The binder covered a patch of Porphyromonas nicotinamidase where helices and loops meet a pair of strands, a surface of aromatic and aliphatic side chains mixed with charged groups and accessible backbone. It was a 63-residue helical minibinder that lay against this patch mainly through its second helix. Every effect on binding described here came from a computed assessment of the interface rather than an experiment, and the structures were computed too.

Target sequence: MNILLIVDPQYDFIDGTLPVPRAREGMDRLAKVLPDMSIDHIIITMDAHTIDHCSFKAQGGLWPAHCVKYSPGAAIDSNLFEAVATRVSKHHTPITYIEKATSQDRDEYSAFTTSYPRIMDNADIIYVAGIAGDVCVHTSVGDLVRQGLGEKMCVVTDACPSLDGGEKLSALISESGLQQTTTTSLPLNH

Starting binder, the first parent sequence: MSEEEKKFEELYEEALELAEKLKKKDPNSKEYQFAKPYRENAFAYYFMGEYEKAIELLEEVLS

Co-folded model of the target and the binder:
């Protein structure tokens, strides 16, 4: 089976309070191909912060306030949401949502620090996309590689918009020997 | 199916119809832009099994 992991495809990282360069384009490229991707399960991670989360500048953190749980900014991007809904209607693909960074006093870039969904053990390929390629995507991939999933992972590089233009994620792909592809090269169902 | 799941499905259908009407009228309206993220949040929390919260989010968009 094949899995699509989408890291933090949330409004605040695209058009909201913490926009990542070219995140709109990256998520739109993913949304365009998602209905026809050769995948059997979708996993979506989400930042779901308290209003006073330690990662926010007002609390001494690095970031502007973003992805407050239940807020509009924490919602999944509308174009991607519509592509997911089309996928479910067309193929009945299962979806798993995973919240992270939910405690006021703990920041987490990855949902996979100590564990991962066991469905990933059944994957032949885990496609990885999301925001930001050099932050939450990088950390999530690193944690999954550390836990033995590296040979299954395939990074969708034109759907991982980054603050640094892709340098850190590219280095991780090379150093860990990970597979990579683009939204224009993906296997599609016809 | 539970009463909460049935209520969610009814409200979700109403929210989809409202959003489609708002989109046809003016896709750039504040009303449409408000409705979208609450619908999307509700969908996510429904799949996570947080049915009461998902219903609350849909009621926000329909009120």
């Amino acid at each position: 089976m094949n899995i699509l992991l989408i890291v933090d495809p949330q409004y605040d990282f695209i058009d909201g309070t913490l926009p990542v360069p070219r995140a709109r384009e990256g998520m739109d490229r993913l949304a365009k191909v998602l209905p026809d991707m050769s995948i059997d399960h979708i996993i979506i991670t989400m930042d779901a912060h308290t209003i006073d989360h330690c990662s926010f500048k007002a609390q001494g953190g690095l970031w502007p306030a973003h992805c407050v749980k239940y807020s509009p900014g924490a919602a999944i991007d509308s174009n991607l949401f519509e592509a997911v809904a089309t996928r479910v209607s067309k193929h009945h693909t299962p979806i798993t949502y995973i919240e992270k960074a939910t405690s006021q006093d703990r920041d987490e870039y990855s949902a996979f620090t100590t564990s991962y969904p066991r469905i990933m053990d059944n994957a032949d390929i885990i496609y990885v996309a999301g925001i930001a390629g050099d932050v939450c995507v990088h950390t999530s991939v690193g944690d999954l590689v550390r836990q033995g999933l590296g040979e299954k992972m395939c990074v969708v590089t034109d759907a991982c918009p980054s603050l640094d233009g892709g340098e850190k994620l590219s280095a991780l792909i090379s150093e860990s020997g990970l597979q990579q592809t683009t939204t224009t090269s993906l296997p599609l169902n016809h | 199916m539970s009463e909460e799941e049935k209520k969610f499905e009814e409200l979700y259908e109403e929210a989809l119809e409202l959003a489609e009407k708002l989109k046809k009228k003016d896709p750039n309206s504040k009303e449409y832009q408000f409705a979208k993220p609450y619908r999307e949040n509700a969908f996510a929390y429904y799949f996570m099994g947080e049915y009461e919260k998902a219903i609350e989010l849909l009621e926000e968009v329909l009120s």

## Variant 1: p.Phe43Met and p.Glu50Tyr

With p.Phe43Met in helix 2 and p.Glu50Tyr in the following loop, predicted affinity fell sharply. In the parent sequence, Phe43 rested against target Phe81, while Glu50 hydrogen-bonded to target Tyr70 and sat near the like charge of target Glu99. The variant could not be placed reliably on the target. Any relief of charge repulsion was apparently outweighed, but this pair alone could not show which edit did the harm.

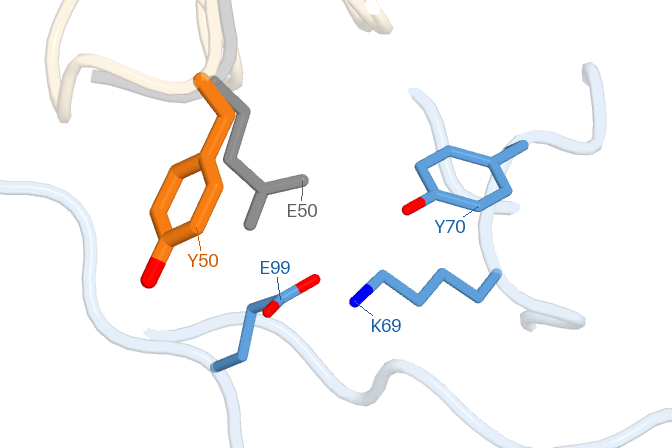
Close-up of p.Glu50Tyr laid onto the earlier design's pose, with the old side chain gray, the new one orange and target Lys69, Tyr70 and Glu99 blue. Here and below, any dashes link polar atoms that lie close in one sampled model; some don't hold up in repeat predictions, and the text doesn't count them.

## Variant 2: p.Asn41Tyr

Predicted affinity fell with p.Asn41Tyr in helix 2. The binder's asparagine had hydrogen-bonded to the backbone of target Tyr70 and Ser71 and touched target Ala75. With tyrosine, no dependable binding mode emerged. A short amide suits a close approach to backbone, and the ring was probably too bulky to take its place.

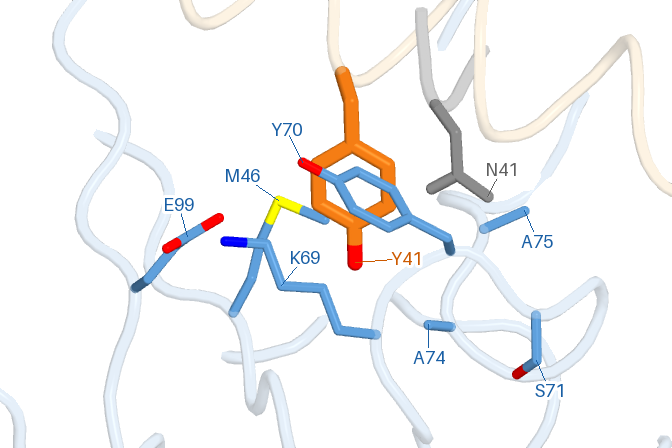
The p.Asn41Tyr edit beside target Tyr70, Ser71 and Ala75.

## Variant 3: p.Tyr12Phe

The helix 1 edit p.Tyr12Phe made predicted affinity rise, and it joined the parent sequence. Binder Tyr12 had only grazed target Phe81, whereas phenylalanine packed against it. Removing the hydroxyl may have made the ring a better partner for that nonpolar side chain. The gain came even though binder Lys36 and Tyr38 lost their packing against target Ser78 and Pro72, respectively.

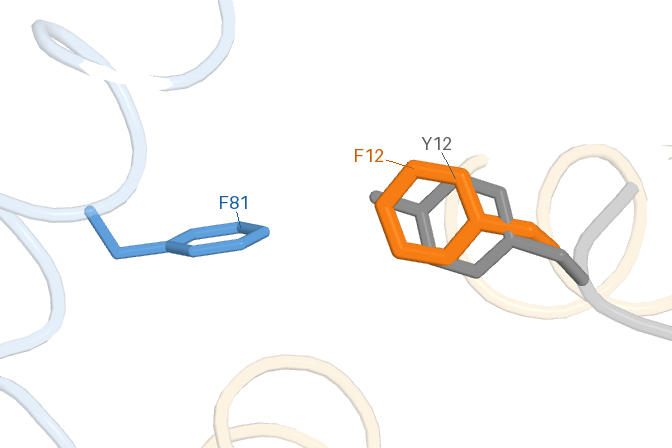
The p.Tyr12Phe edit with target Phe81.

## Variant 4: p.Pro37Trp

Predicted affinity held about level with p.Pro37Trp in helix 2, so proline stayed. The binder's proline lay against target Tyr11 and Pro72, and tryptophan kept both contacts while reaching target Ala75. Binder Asn41 meanwhile lost its hydrogen bond to the backbone of target Tyr70, which may have offset the added packing.

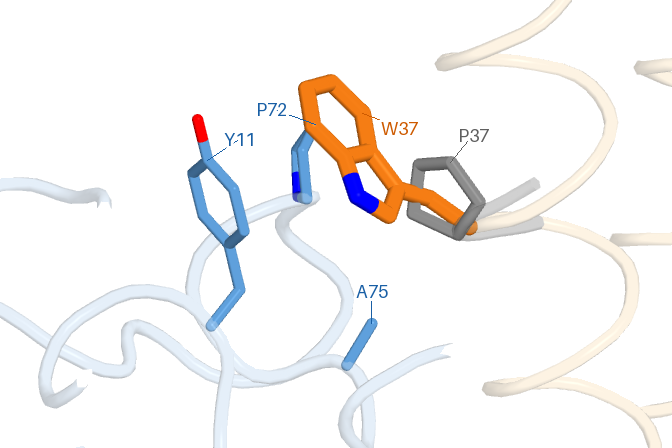
The p.Pro37Trp edit near target Tyr11, Pro72 and Ala75.

## Variant 5: p.Asn41Arg

The edit p.Asn41Arg brought a steep fall in predicted affinity. No trustworthy complex was obtained to show what replaced the asparagine's bonds to the backbone of target Tyr70 and Ser71. Arginine can donate hydrogen bonds, but it is much longer and carries a charge. Together with the tyrosine result, this suggested a site with room for only a compact side chain.

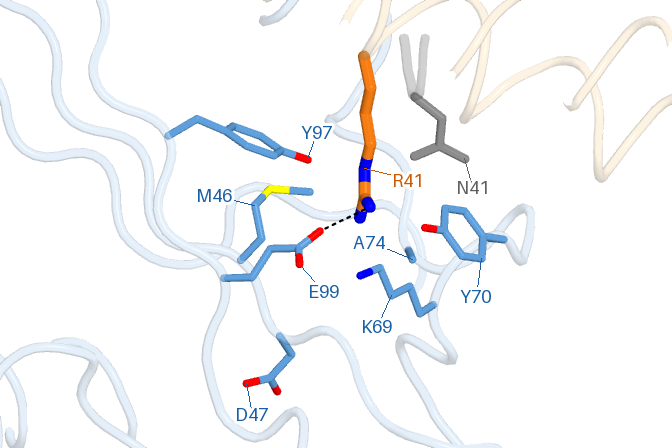
The p.Asn41Arg edit among target Met46, Asp47, Tyr70 and Glu99.

## Variant 6: p.Lys36Phe

After p.Lys36Phe in helix 2, predicted affinity fell a long way. In the parent sequence, Lys36 only brushed target Tyr11 and Ser78, and the variant's position on the target was uncertain. Such light contacts did not explain so large a loss. Possibly a flexible, solvated lysine fitted this edge of the interface where a rigid ring could not.

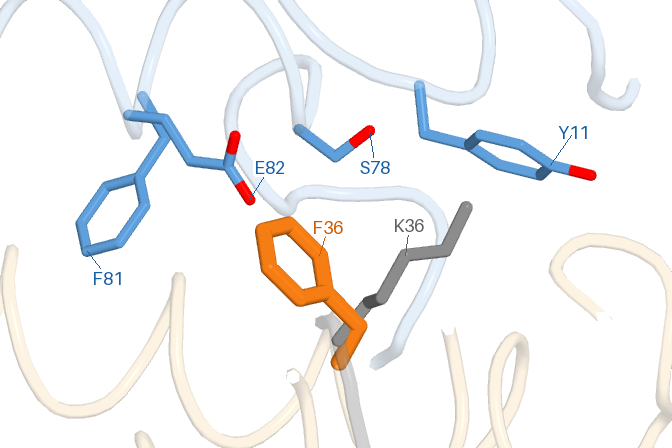
The p.Lys36Phe edit with target Tyr11, Ser78, Phe81 and Glu82.

## Variant 7: p.Pro37Phe

With p.Pro37Phe, predicted affinity fell. Like tryptophan, phenylalanine added target Ala75 to the proline's contacts with target Tyr11 and Pro72, and it cost binder Asn41 the same backbone bond. That bond alone therefore could not explain the poorer result. Here binder Tyr45 also stopped packing against target Glu99, a possible cause, although binder Lys36 regained contact with target Ser78.

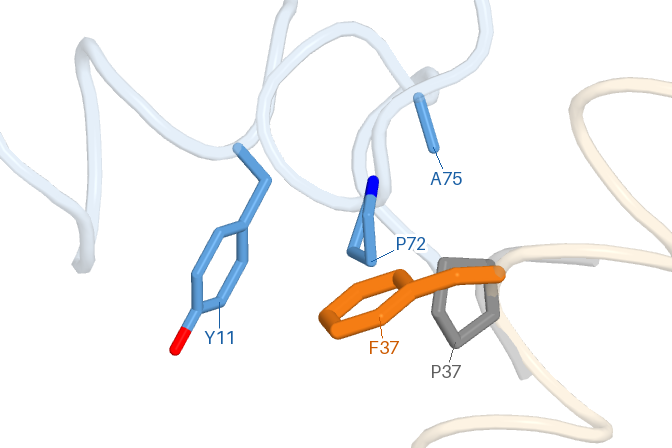
The p.Pro37Phe edit beside target Tyr11, Pro72 and Ala75.

## Variant 8: p.Phe43Met

Made on its own, p.Phe43Met caused a large fall in predicted affinity. The binder's ring had packed against target Phe81 and Ala85, and methionine yielded no convincing bound arrangement. Hydrophobicity alone seemed insufficient, perhaps because this face of the target helix needed a flat, rigid partner. This edit could also have accounted for the loss in variant 1, leaving the effect of p.Glu50Tyr unknown.

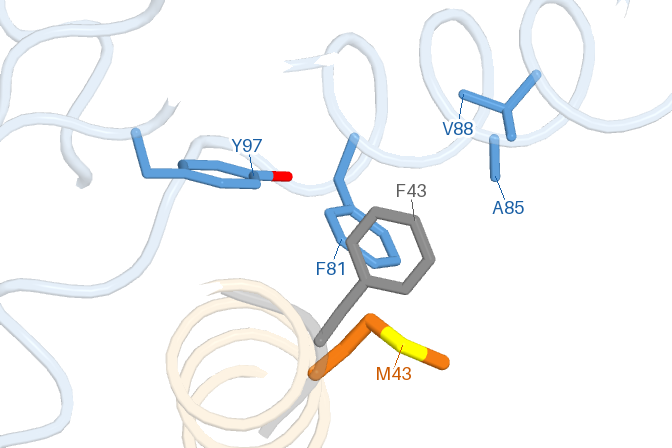
The p.Phe43Met edit with target Phe81, Ala85, Val88 and Tyr97.

## Variant 9: p.Pro37Leu

The edit p.Pro37Leu left predicted affinity essentially unchanged and was not kept. Leucine retained the proline's contacts with target Tyr11 and Pro72 and added Ala75. Binder Gln33 now touched target Tyr11, and binder Phe34 and Tyr38 met target Pro72, while binder Arg39 left target Phe81. Reaching target Ala75 had thus brought no net benefit with any of the three larger side chains.

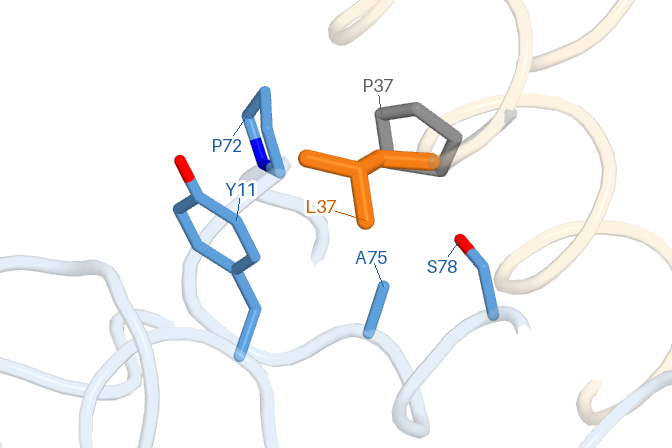
The p.Pro37Leu edit near target Tyr11, Pro72, Ala75 and Ser78.

## Variant 10: p.Ala44Pro

Predicted affinity fell heavily with p.Ala44Pro. The binder's alanine had sat against target Tyr97, and the proline variant could not be modelled on the target with confidence. Proline lacks the backbone NH needed for helical hydrogen bonding, so it probably distorted helix 2 between two interface residues, binder Phe43 and Tyr45.

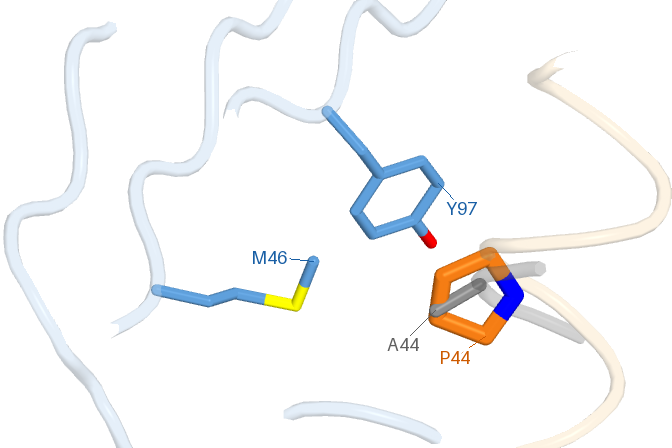
The p.Ala44Pro edit with target Met46 and Tyr97.

## Variant 11: p.Ala44Val

At the same position, p.Ala44Val made little difference to predicted affinity, and alanine remained. Valine kept the contact with target Tyr97 and added target Met46. Binder Lys36 and Tyr38 gained packing on target Ser78 and Pro72, but binder Phe12 and Arg39 both came away from target Phe81. The slightly larger side chain seemed to fit, redistributing contacts without improving the whole.

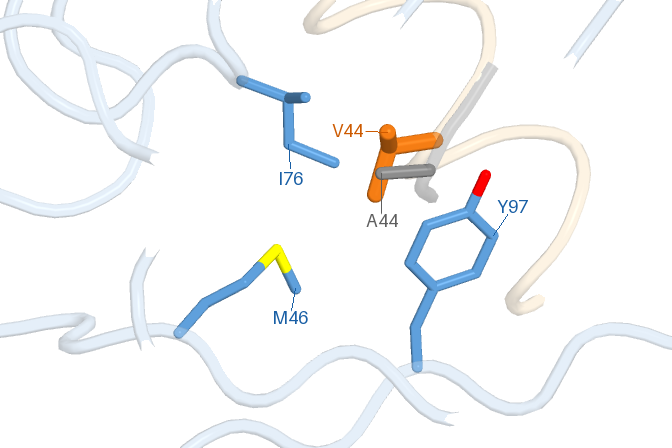
The p.Ala44Val edit beside target Met46, Ile76 and Tyr97.

## Variant 12: p.Tyr45Ile

A fall in predicted affinity followed p.Tyr45Ile in helix 2. The binder's tyrosine had lain against target Lys69, Tyr70 and Glu99 and hydrogen-bonded to that glutamate. Isoleucine touched only target Tyr70. It presumably lacked both the ring's reach and a hydroxyl to pair with the carboxylate, and renewed contact between binder Lys36 and target Ser78 did not compensate.

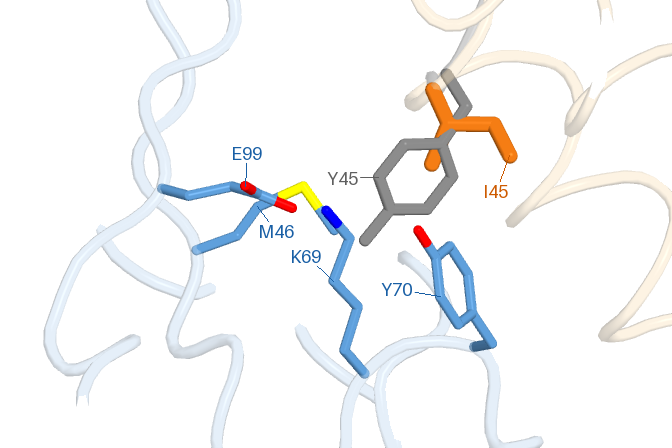
The p.Tyr45Ile edit with target Met46, Lys69, Tyr70 and Glu99.

## Variant 13: p.Tyr32Ser and p.Tyr45Ala

When p.Tyr32Ser and p.Tyr45Ala were combined in helix 2, predicted affinity fell. Binder Tyr32 had only skimmed target Ser78, whereas Tyr45 had engaged target Lys69, Tyr70 and Glu99. Neither replacement kept a consistent contact, though binder Asn41 gained packing against target Tyr70. Given variant 12, losing Tyr45 was the likelier cause, but the two edits were not separated.

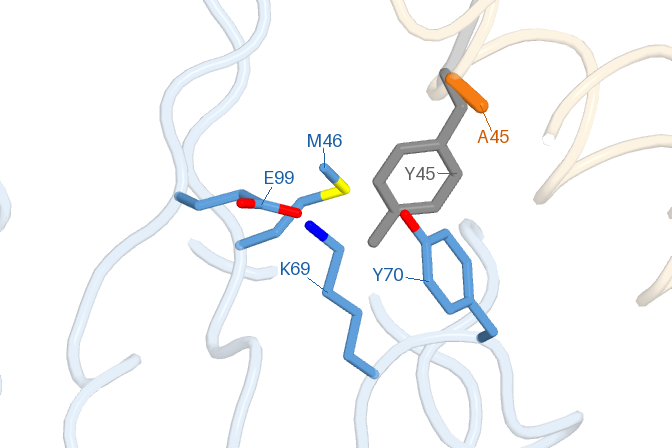
The p.Tyr45Ala edit near target Met46, Lys69, Tyr70 and Glu99.

## Variant 14: p.Glu40His

Predicted affinity rose with p.Glu40His in helix 2, and the edit was carried forward. The binder's glutamate had hydrogen-bonded to target Ser78 and packed against both Ser78 and Phe81. Histidine kept the packing, added target Tyr11 and bonded instead to the backbone of target Ile76. An imidazole offers a flat face as well as polar nitrogens, which may have suited this partly aromatic site better than a carboxylate. Elsewhere, binder Arg39 lost its packing against target Phe81, and binder Glu50 its bond to target Tyr70.

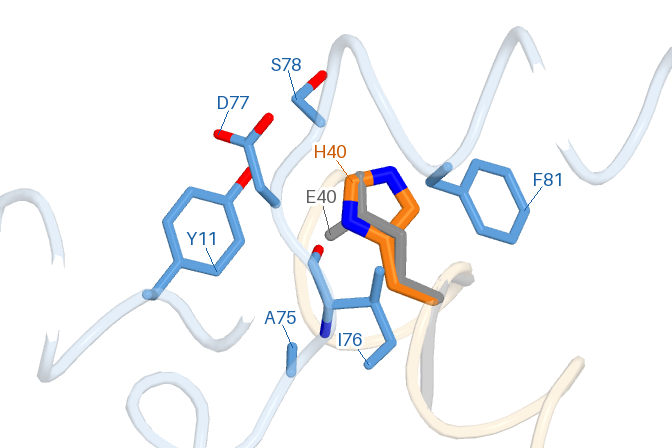
The p.Glu40His edit among target Tyr11, Ile76, Ser78 and Phe81.

## Variant 15: p.Tyr38Gln and p.Lys53Glu

With p.Tyr38Gln in helix 2 and p.Lys53Glu in helix 3, predicted affinity rose sharply, and both entered the parent sequence. Binder Gln38 preserved the tyrosine's contact with target Pro72 and added a hydrogen bond to the backbone of target Tyr70, while binder Asn41 lost its own bond to that residue. Binder Glu53 leaned on target Tyr70, as the lysine had.

Binder Phe34 also gained contact with target Pro72, although Phe12 loosened from target Phe81 and His40 lost its bond to target Ile76. The glutamine's amide may have matched the target loop better, but the charge reversal at binder position 53 could also have mattered. Neither edit was tried alone, so the credit belonged to the pair.

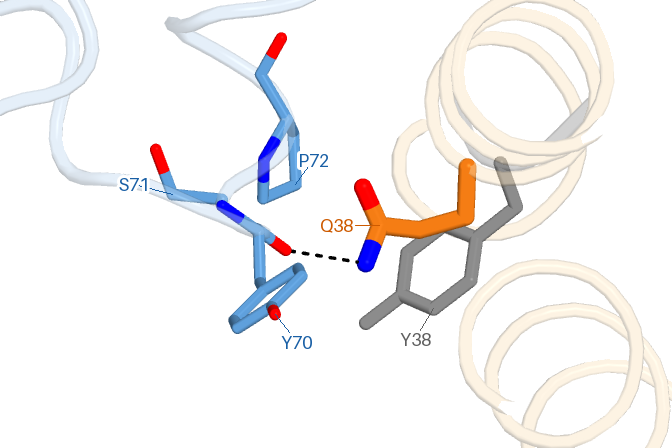
The p.Tyr38Gln edit with target Tyr70, Ser71 and Pro72.

## Variant 16: p.Phe47His

The edit p.Phe47His, near the end of helix 2, gave a rise in predicted affinity and was retained. The binder's phenylalanine had touched target Val88, Ile95 and Tyr97, and histidine kept only the latter two. Binder His40, however, recovered its hydrogen bond to the backbone of target Ile76. The smaller, more polar ring may have let the helix settle better, since its own contacts did not explain the gain.

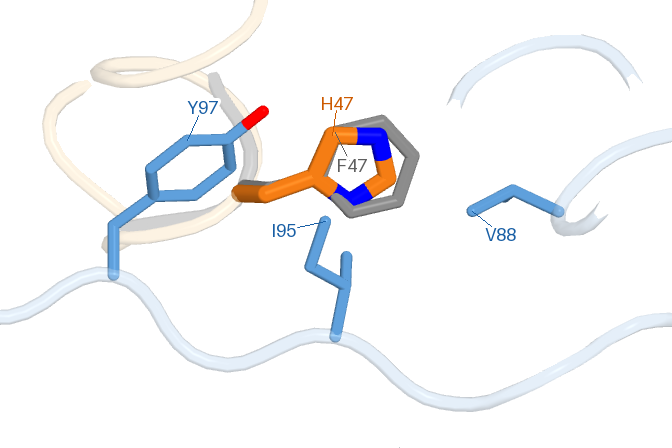
The p.Phe47His edit beside target Val88, Ile95 and Tyr97.

## Variant 17: p.Phe12Leu

Predicted affinity fell with p.Phe12Leu in helix 1, so phenylalanine stayed. By then binder Phe12 made only glancing contact with target Phe81, and leucine made no lasting contact at all. So little was lost at the interface that the ring may also have mattered by supporting the binder's own helices.

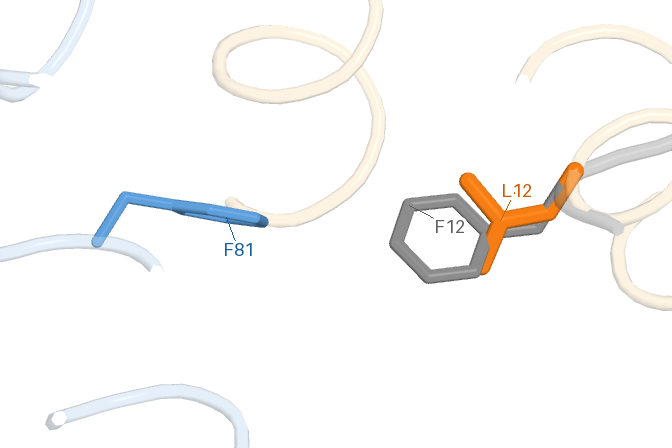
The p.Phe12Leu edit with target Phe81.

## The resulting design and what the predictions favored

The best design was variant 16, carrying p.Tyr12Phe, p.Tyr38Gln, p.Glu40His, p.Phe47His and p.Lys53Glu. Its predicted affinity was far above that of the starting binder, and its interface was modelled with confidence.

Final sequence: MSEEEKKFEELFEEALELAEKLKKKDPNSKEYQFAKPQRHNAFAYYHMGEYEEAIELLEEVLS

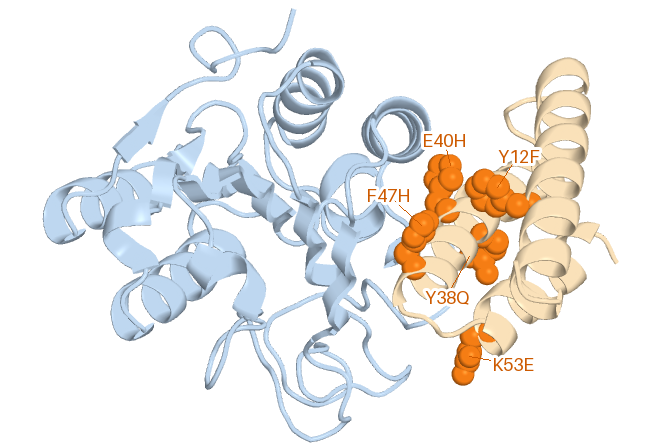
The whole final complex, with the target pale blue, the binder pale orange and the side chains that differ from the start as orange spheres.

The predictions favored an interface carried by binder helix 2 and anchored by two aromatics: Phe43 against target Phe81 and Ala85, and Tyr45 across target Lys69 and Tyr70 with a hydrogen bond to Glu99. Alongside them, they favored polar side chains able to bond to target backbone, with binder His40 reaching target Ile76, Asn41 reaching target Ser71, and Gln38, tested only together with Glu53, reaching target Tyr70. Facing the target strands, binder position 44 accepted alanine or valine, and position 47 did better with histidine than phenylalanine. Binder position 12 did best with phenylalanine.

Extra bulk at binder position 37 brought no predicted gain. The predictions argued against large side chains at binder position 41, phenylalanine at 36, proline at 44, and trading the rings at 12, 43 or 45 for nonaromatic side chains.